The target is a bacterial cupin type-1 domain-containing protein.

Target sequence: MSVKHAEDVEKKDVAAGKDTTIQVLISAQEGPNFALRKFSMLPGGGMPRHTNAVEHEQYVLRGRARVGIGGEDHEVRAGDALFIPEGAIHYYENIGEEPFEFLCIVPNKPDEIKVVEEGC

Starting nanobody, numbered sequentially along its chain: QVQLQESGGGLVQPGGSLRLSCAASGFTFRTYIMSWVRQAPGEGREWVSAILVIKGWTFYADSVKGRFTIARDNVKNTLYLLMDSLKSDDTAVYYCARQKSLIAEVDDVSIWGQGTQVTVSS

The predicted pose of the binder on its target:
Amino acid sequence: MSVKHAEDVEKKDVAAGKDTTIQVLISAQEGPNFALRKFSMLPGGGMPRHTNAVEHEQYVLRGRARVGIGGEDHEVRAGDALFIPEGAIHYYENIGEEPFEFLCIVPNKPDEIKVVEEGC
Amino acid sequence: QVQLQESGGGLVQPGGSLRLSCAASGFTFRTYIMSWVRQAPGEGREWVSAILVIKGWTFYADSVKGRFTIARDNVKNTLYLLMDSLKSDDTAVYYCARQKSLIAEVDDVSIWGQGTQVTVSS
Repeated sequence: MSVKHAEDVEKKDVAAGKDTTIQVLISAQEGPNFALRKFSMLPGGGMPRHTNAVEHEQYVLRGRARVGIGGEDHEVRAGDALFIPEGAIHYYENIGEEPFEFLCIVPNKPDEIKVVEEGC
Repeated sequence: QVQLQESGGGLVQPGGSLRLSCAASGFTFRTYIMSWVRQAPGEGREWVSAILVIKGWTFYADSVKGRFTIARDNVKNTLYLLMDSLKSDDTAVYYCARQKSLIAEVDDVSIWGQGTQVTVSS
């Protein structure tokens, strides 16, 4: 069992993103069923259209972003909850002037990210 | 069948340069994060560099920043690692890798190449 402060967790660059970092707050080593991660995207940053083999449950902590899920665009802000079905195309774009930050829960199942081109 | 084949390793003197290549086949190269990982004698594998192939965004370990350059050719489905200012500490087997997730890590590799030996010695 564990209690830790996010400031004590290493920030890692997200290779599938621009100006985007991730902190693995609760890892598969600590919690066998789910991982809890915190993302931070600087203004103008985000992630391009991509798919994952696992679903995502997300909660916005700070900032404002445009988020695409399954072909529908949304503007999200602090307090919004997002559900991204496994396999759904999604993207994030920080459209605000402060960091866009959100929590992300994923099941600890095999995953594979694929970054897709726009259009068909 | 998915394959990664490295080439370009060899013996080089300190301060020298090498270019590693990794030919990818059997998958849609441009949709992935590709990386280089190295393993020094008697050591664990160490992540070196990664690229988001479709966008060309690059990432480097602190130990190689400013000396190594990752690149790709989407026409040839080939990943490169240009290594300059080589040091004895860079001696390792270098692996081309396809990443599973959004962080380029040794533990999240879906496909490994066979490796190419780089030896930096006087």

The structures and effects on binding described here are computed, not measured, and reflect how a structure prediction model judges each interface.

What happens when the binder's Thr31 is changed to Ser? This CDR1 threonine rests against target Lys114 and shares a backbone hydrogen bond with target Val115.

Prediction: The variant scores above the starting design and becomes the parent sequence. Ser31 keeps the backbone bond and adds a hydrogen bond to the Val115 backbone, although the Lys114 packing is lost, as is binder Tyr32's hydrogen bond to target Glu112. Without the methyl group, the hydroxyl may reach the target backbone more easily.

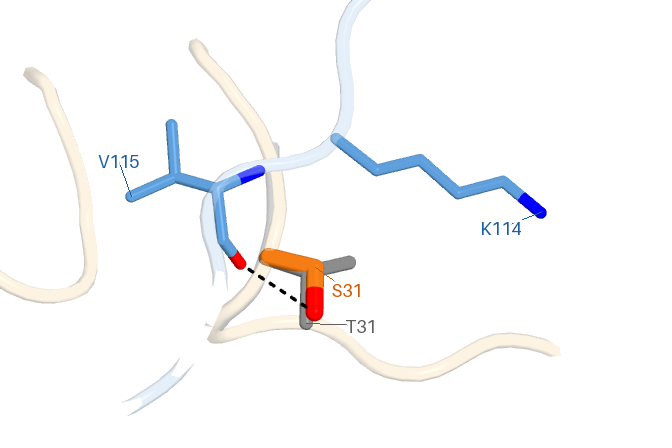
Thr31 to Ser, with the old side chain in gray, the new one in orange, and target Lys114 and Val115 in blue. The close-ups each come from a single predicted structure, whose polar contacts are dashed; a bond that most other predictions lack is treated as absent in the text.

What if Ser31 goes back to Thr while Leu52 changes to Asn? The serine bonds to the backbone of target Val115, and the leucine, in CDR2, lies against target Ala16 and Val115.

Prediction: Predicted binding is reduced, and the parent sequence stays. The complex is too uncertain for its contacts to be read. Undoing the serine replacement probably costs something, and a polar amide may also suit the nonpolar patch poorly.

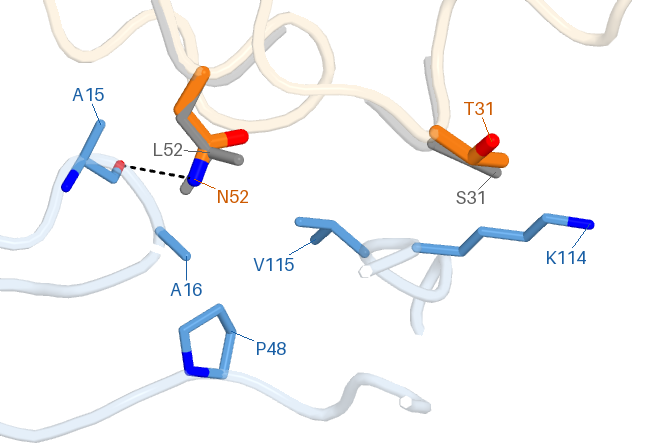
Leu52 to Asn and Ser31 to Thr, with target Ala15, Ala16, Pro48, Lys114 and Val115.

How does the binder fare with Trp57 to Tyr and Ser110 to Arg? Trp57, in CDR2, covers target Gly17, Lys18 and Pro48, while Ser110, in CDR3, hydrogen-bonds to target Glu112.

Prediction: It scores far below the parent sequence and cannot be placed reliably on the target. Tyrosine may cover too little of these loops, or arginine may crowd the serine's site.

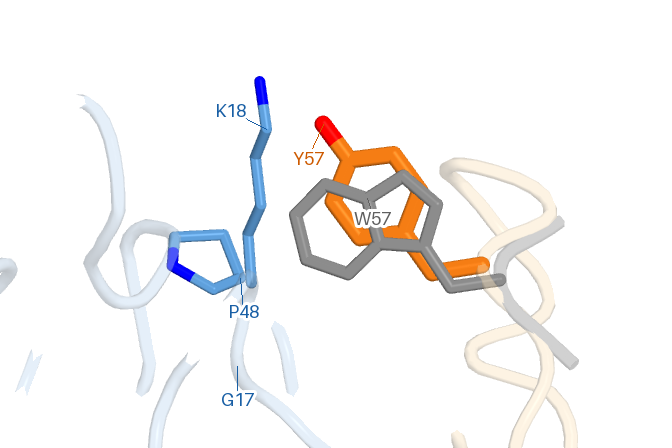
Trp57 to Tyr beside target Gly17, Lys18 and Pro48.

What comes of pairing Leu52 to Tyr with Phe59 to His? Both sit in CDR2, the leucine against target Ala16 and Val115 and the phenylalanine against target Asp13 and Ala15.

Prediction: Predicted affinity is much lower, and no dependable binding arrangement emerges. Tyrosine could be too bulky for the leucine's space, and histidine offers a smaller, more polar face than phenylalanine.

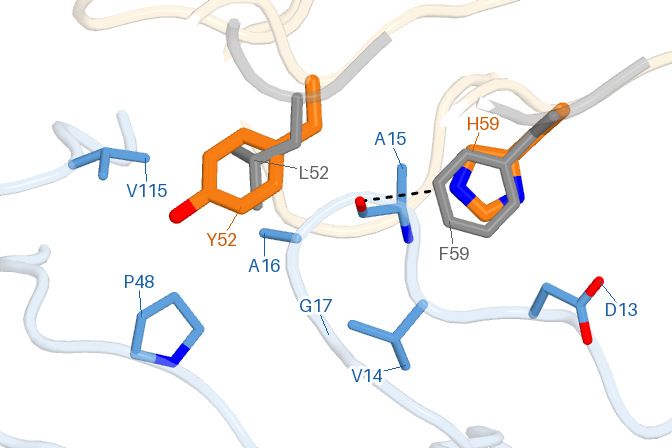
Leu52 to Tyr and Phe59 to His, with target Asp13 through Gly17, Pro48 and Val115.

What does Trp57 to Phe do on its own? The tryptophan spans target Gly17 and Lys18 in one loop and Pro48 in another.

Prediction: Predicted binding is sharply reduced, leaving no trustworthy contacts to inspect. Here the loss belongs to position 57 alone. An aromatic ring is apparently not enough, and the broad indole may be needed to bridge the two loops.

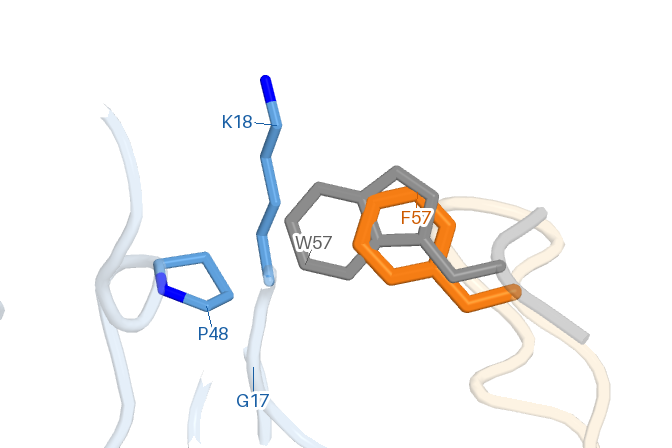
Trp57 to Phe, with target Gly17, Lys18 and Pro48.

What is the effect of Ile54 to Ala together with Leu102 to Ile? Ile54, in CDR2, touches target Val115 and Glu117. Leu102, in CDR3, nestles among target Val14, Phe39, Met47 and Ile113 and bonds backbone to backbone with target Ala15.

Prediction: Predicted affinity is higher, and both replacements join the parent sequence. Ala54 only grazes Val115. Ile102 trades Met47 for target Ala16 and keeps the leucine's other contacts. Its different branching may fit this hydrophobic pocket better, or less bulk at position 54 may help the binder settle, but the two effects cannot be separated.

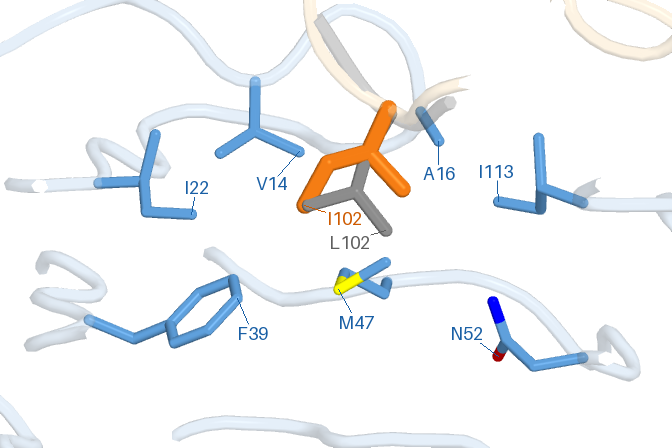
Leu102 to Ile among target residues including Val14, Ala16, Phe39, Met47 and Ile113.

How do Arg30 to Asn and Arg98 to Lys affect the interface? Each arginine forms a salt bridge, Arg30 in CDR1 with target Glu117 and Arg98 in CDR3 with target Glu112.

Prediction: Predicted binding is essentially unchanged, so the parent sequence keeps its arginines. Lys98 preserves the bridge to Glu112, while Asn30 hardly reaches Glu117. Binder Ser31 gains contact with target Lys114, and binder Ile102 gains a backbone bond with target Ala16. Either the Glu117 bridge contributes little or these gains offset its loss.

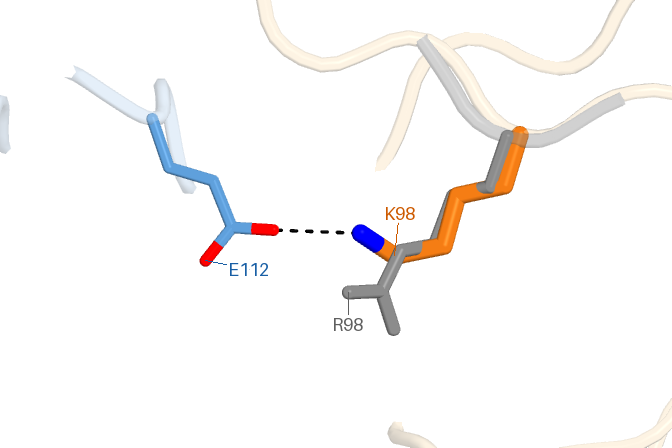
Arg98 to Lys next to target Glu112.

What about Ser101 to Val with Ser110 to Asp? These CDR3 serines make only glancing contact with target Ile113 and Glu112, respectively.

Prediction: The variant scores far below the parent sequence, and its position on the target is uncertain. The light original contacts do not explain such a drop. Aspartate might repel Glu112, or the branched valine might distort CDR3.

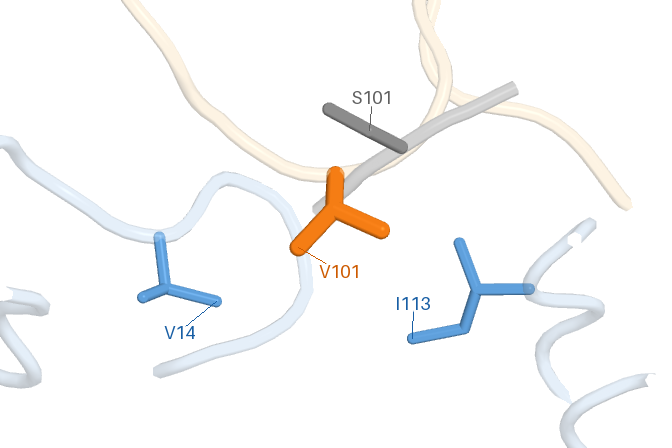
Ser101 to Val, with target Val14 and Ile113.

What follows from Phe59 to Tyr and Ile103 to Tyr? In the parent sequence, Phe59 lies along target Asp13, Val14 and Ala15, and Ile103, in CDR3, meets target Lys12 and Ile22.

Prediction: Predicted affinity is lower. Tyr59 hydrogen-bonds to the target backbone at Ala15 and Gly17 but packs only against Ala15, and Tyr103 retains only Ile22. Binder Ile102 gains a backbone bond with target Ala16, while binder Lys55 and Trp57 lose target Pro48. The added hydrogen bonds seem not to repay the lost packing.

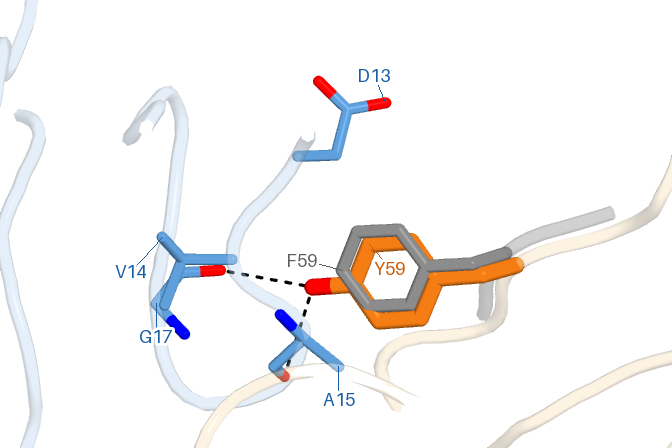
Phe59 to Tyr beside target Asp13, Val14, Ala15 and Gly17.

How does Leu52 to Tyr fare alongside Ala104 to Ile? Leu52 now sits between target Ala16, Pro48 and Val115, while Ala104, in CDR3, just brushes target Ala15.

Prediction: Predicted binding is greatly reduced, with no reliable model of the complex. Both replacements add bulk near the same target loop, so crowding at either site is a plausible cause.

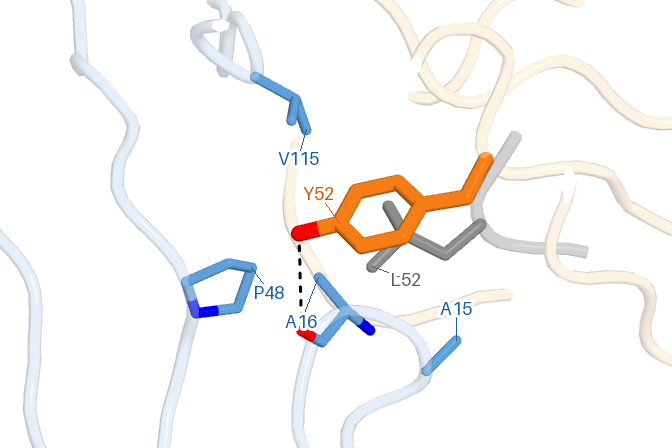
Leu52 to Tyr, with target Ala15, Ala16, Pro48 and Val115.

What happens with Ile33 to Tyr and Phe59 to Val? Ile33, in CDR1, presses against target Ala15 and Ala16, and Phe59 covers target Asp13 through Ala15.

Prediction: This variant scores far below the parent sequence, and its contacts cannot be assigned with confidence. A tyrosine may not fit against the two alanines, while valine may be too short to cover what the phenyl ring does.

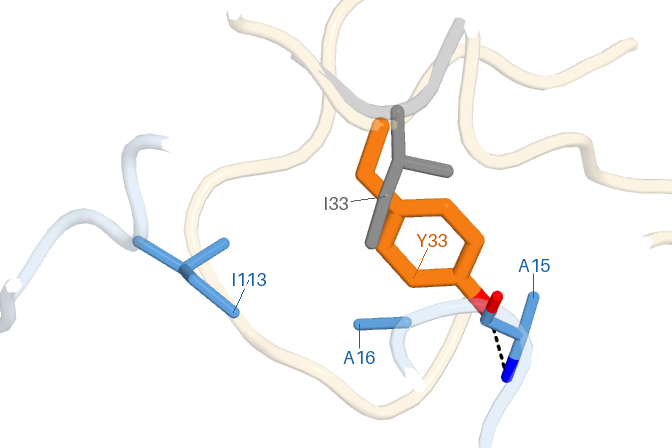
Ile33 to Tyr near target Ala15, Ala16 and Ile113.

What if Phe59 to Tyr is combined with Arg98 to Val? The phenylalanine contacts target Asp13, Val14 and Ala15, and the arginine pairs with target Glu112.

Prediction: Predicted affinity is much lower. Tyr59 again bonds to the target backbone at Ala15 and Gly17 while giving up Asp13 and Val14. Val98 makes no consistent contact, and binder Lys55 loses target Pro48. Leaving Glu112 without its positive partner probably adds to any cost of the tyrosine.

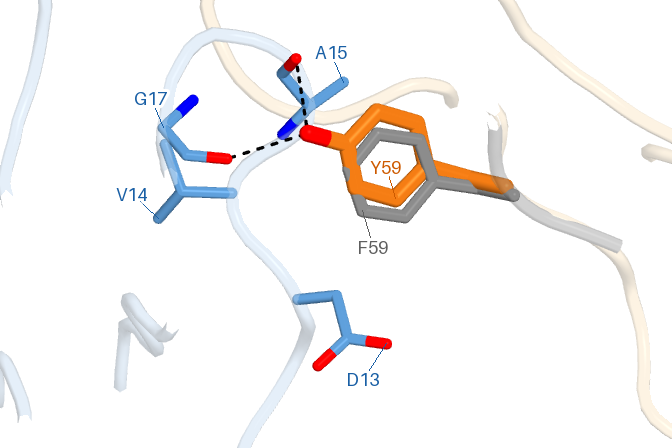
Phe59 to Tyr, with target Asp13, Val14, Ala15 and Gly17.

How does the binder respond to Lys100 to Asn and Ser101 to Gly in CDR3? Lys100 leans on target Glu112 and shares a backbone hydrogen bond with target Ile113, which Ser101 only skims.

Prediction: Predicted binding is improved, and this variant becomes the parent sequence. Asn100 keeps the backbone bond without the Glu112 packing, and Gly101 still only skims Ile113. Elsewhere, binder Tyr32 regains its hydrogen bond to Glu112, and binder Ser31 and Ala54 settle against target Lys114 and Val115, respectively. A less bulky, more flexible CDR3 may seat the other loops better, though neither replacement can be credited alone.

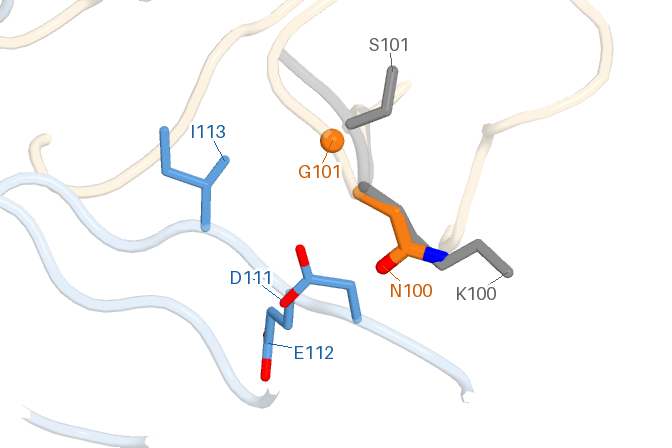
Lys100 to Asn and Ser101 to Gly beside target Asp111, Glu112 and Ile113.

What do Leu52 to Met and Trp57 to Gln do together? The leucine touches target Ala16, Pro48 and Val115, and the tryptophan touches target Gly17, Lys18 and Pro48.

Prediction: The pair scores far below the parent sequence and yields no convincing bound structure. Losing the indole is a likely cause, given the result with phenylalanine at position 57, but the more flexible methionine may contribute.

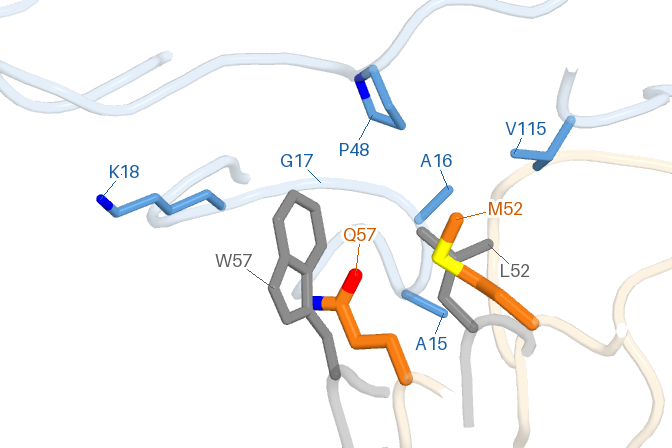
Leu52 to Met and Trp57 to Gln, with target Ala15 through Lys18, Pro48 and Val115.

What is the effect of Glu105 to Trp? This CDR3 glutamate forms a salt bridge with target Lys12.

Prediction: Predicted binding is reduced. Trp105 lies against Lys12 but cannot balance its charge. Binder Phe59 gains contact with target Val14, while binder Ile102 loses its backbone bond with target Ala16. The lysine appears better served by an acidic partner than by a large ring.

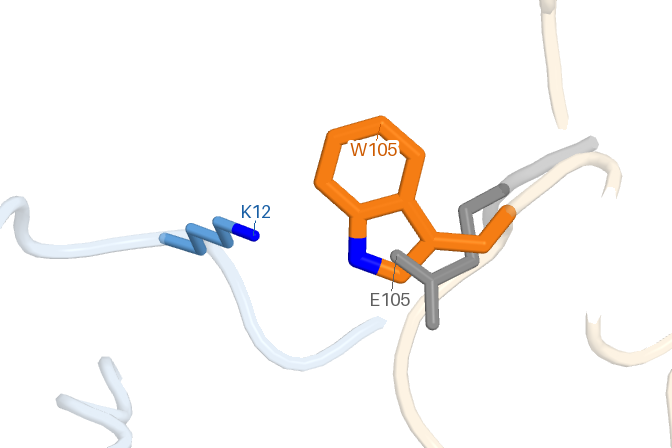
Glu105 to Trp next to target Lys12.

What results from Leu52 to Asn plus Phe59 to Tyr? Leu52 fills the space by target Ala16, Pro48 and Val115, and Phe59 rests on target Asp13 and Ala15.

Prediction: Predicted affinity is far lower. Asn52 exchanges the leucine's packing for a hydrogen bond to the Ala16 backbone. Tyr59 keeps Ala15, loses Asp13 and bonds to the backbone of target Gly17. Polar groups must shed water to make such bonds, which may make them poor substitutes for nonpolar contact here.

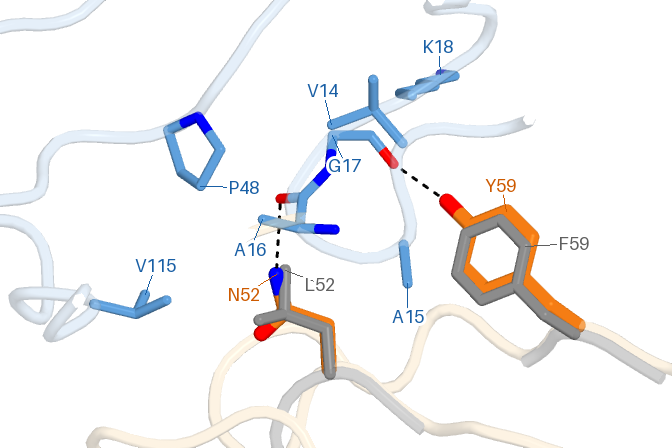
Phe59 to Tyr and Leu52 to Asn, with target Val14 through Lys18, Pro48 and Val115.

How does Asn100 to Leu compare with the parent sequence? The asparagine engages target Ile113 through a backbone hydrogen bond.

Prediction: The two score about the same, and Asn100 stays. Leu100 keeps the bond and adds contact with target Asp111 and Glu112. A nonpolar side chain probably gains little against these acidic residues, and the backbone bond is available to either amino acid.

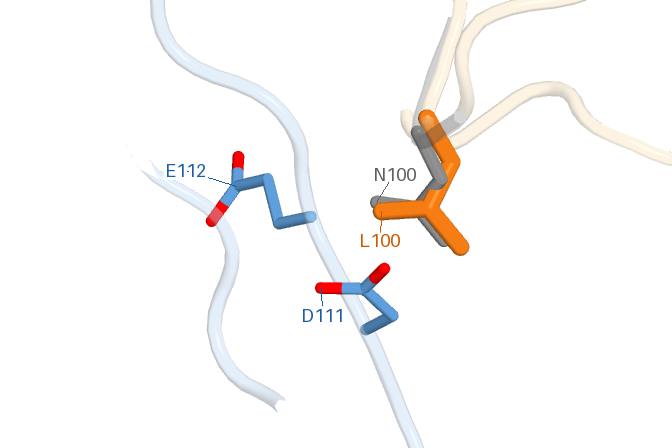
Asn100 to Leu beside target Asp111 and Glu112.

What happens with Leu52 to Trp and Phe59 to Asn? The leucine contacts target Ala16, Pro48 and Val115, and the phenylalanine contacts target Asp13 and Ala15.

Prediction: Predicted binding is strongly reduced. Trp52 keeps the leucine's partners, reaches target His50 and Ile113, and bonds to the Ala16 backbone. Asn59 makes only a hydrogen bond to the backbone of target Val14. Binder Ile33 shifts from target Ala15 to Ile113, binder Lys55 pairs with target Glu118, and binder Trp57 reaches target Met47, but binder Ser31 and Ala54 lose their packing against target Lys114 and Val115. The large indole may push the binder out of its preferred fit, or losing the phenyl ring may outweigh the new contacts.

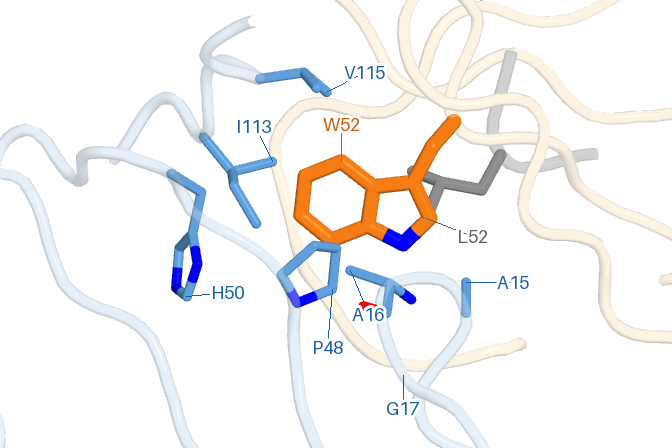
Leu52 to Trp among target Ala15, Ala16, Gly17, Pro48, His50, Ile113 and Val115.

The best design overall carries Thr31 to Ser, Ile54 to Ala, Lys100 to Asn, Ser101 to Gly and Leu102 to Ile. It scores far above the starting design, and its interface is predicted with moderate confidence.

Final sequence: QVQLQESGGGLVQPGGSLRLSCAASGFTFRSYIMSWVRQAPGEGREWVSAILVAKGWTFYADSVKGRFTIARDNVKNTLYLLMDSLKSDDTAVYYCARQNGIIAEVDDVSIWGQGTQVTVSS

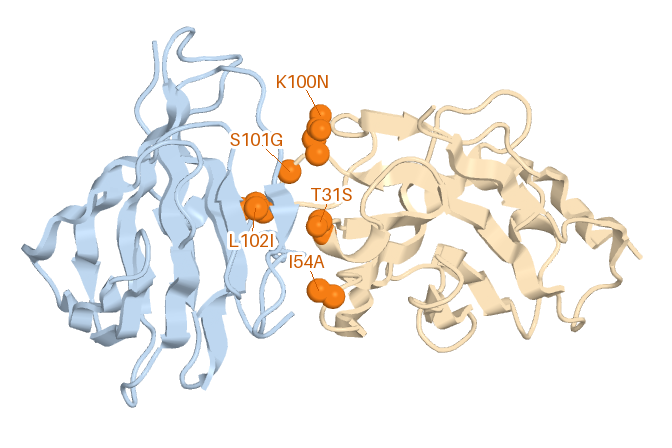
The whole final complex, with the target in pale blue, the binder in pale orange and the side chains that differ from the start as orange spheres.

What does this target want from a binder?

The predictions favor closely fitted nonpolar side chains around the target's Asp13 to Lys18 loop and nearby Pro48: Ile33, Leu52, Trp57 and Phe59, with Ile102 reaching target Val14, Ala16, Phe39 and Ile113, and Ile103 against target Lys12 and Ile22. The case is clearest for Trp57, since the others are changed only in pairs.

Along the target's Ile113 to Val115 strand, they favor backbone hydrogen bonds from binder positions 31 and 100 and small residues nearby: serine at 31 and, as parts of paired replacements, alanine at 54 and glycine at 101. Position 100 accepts asparagine or leucine. They also favor glutamate at 105 for target Lys12 and, apparently, arginine or lysine at 98 for target Glu112, whereas binder Arg30 seems dispensable.

The predictions argue against a smaller ring at 57 and, less directly, against polar or bulky residues at 52, replacing Phe59, enlarging 33 or 104, and placing a charge at 110. Extra contacts or hydrogen bonds tend not to raise predicted affinity when they displace the nonpolar packing on the target's loop or the charge pairs with its Lys12 and Glu112.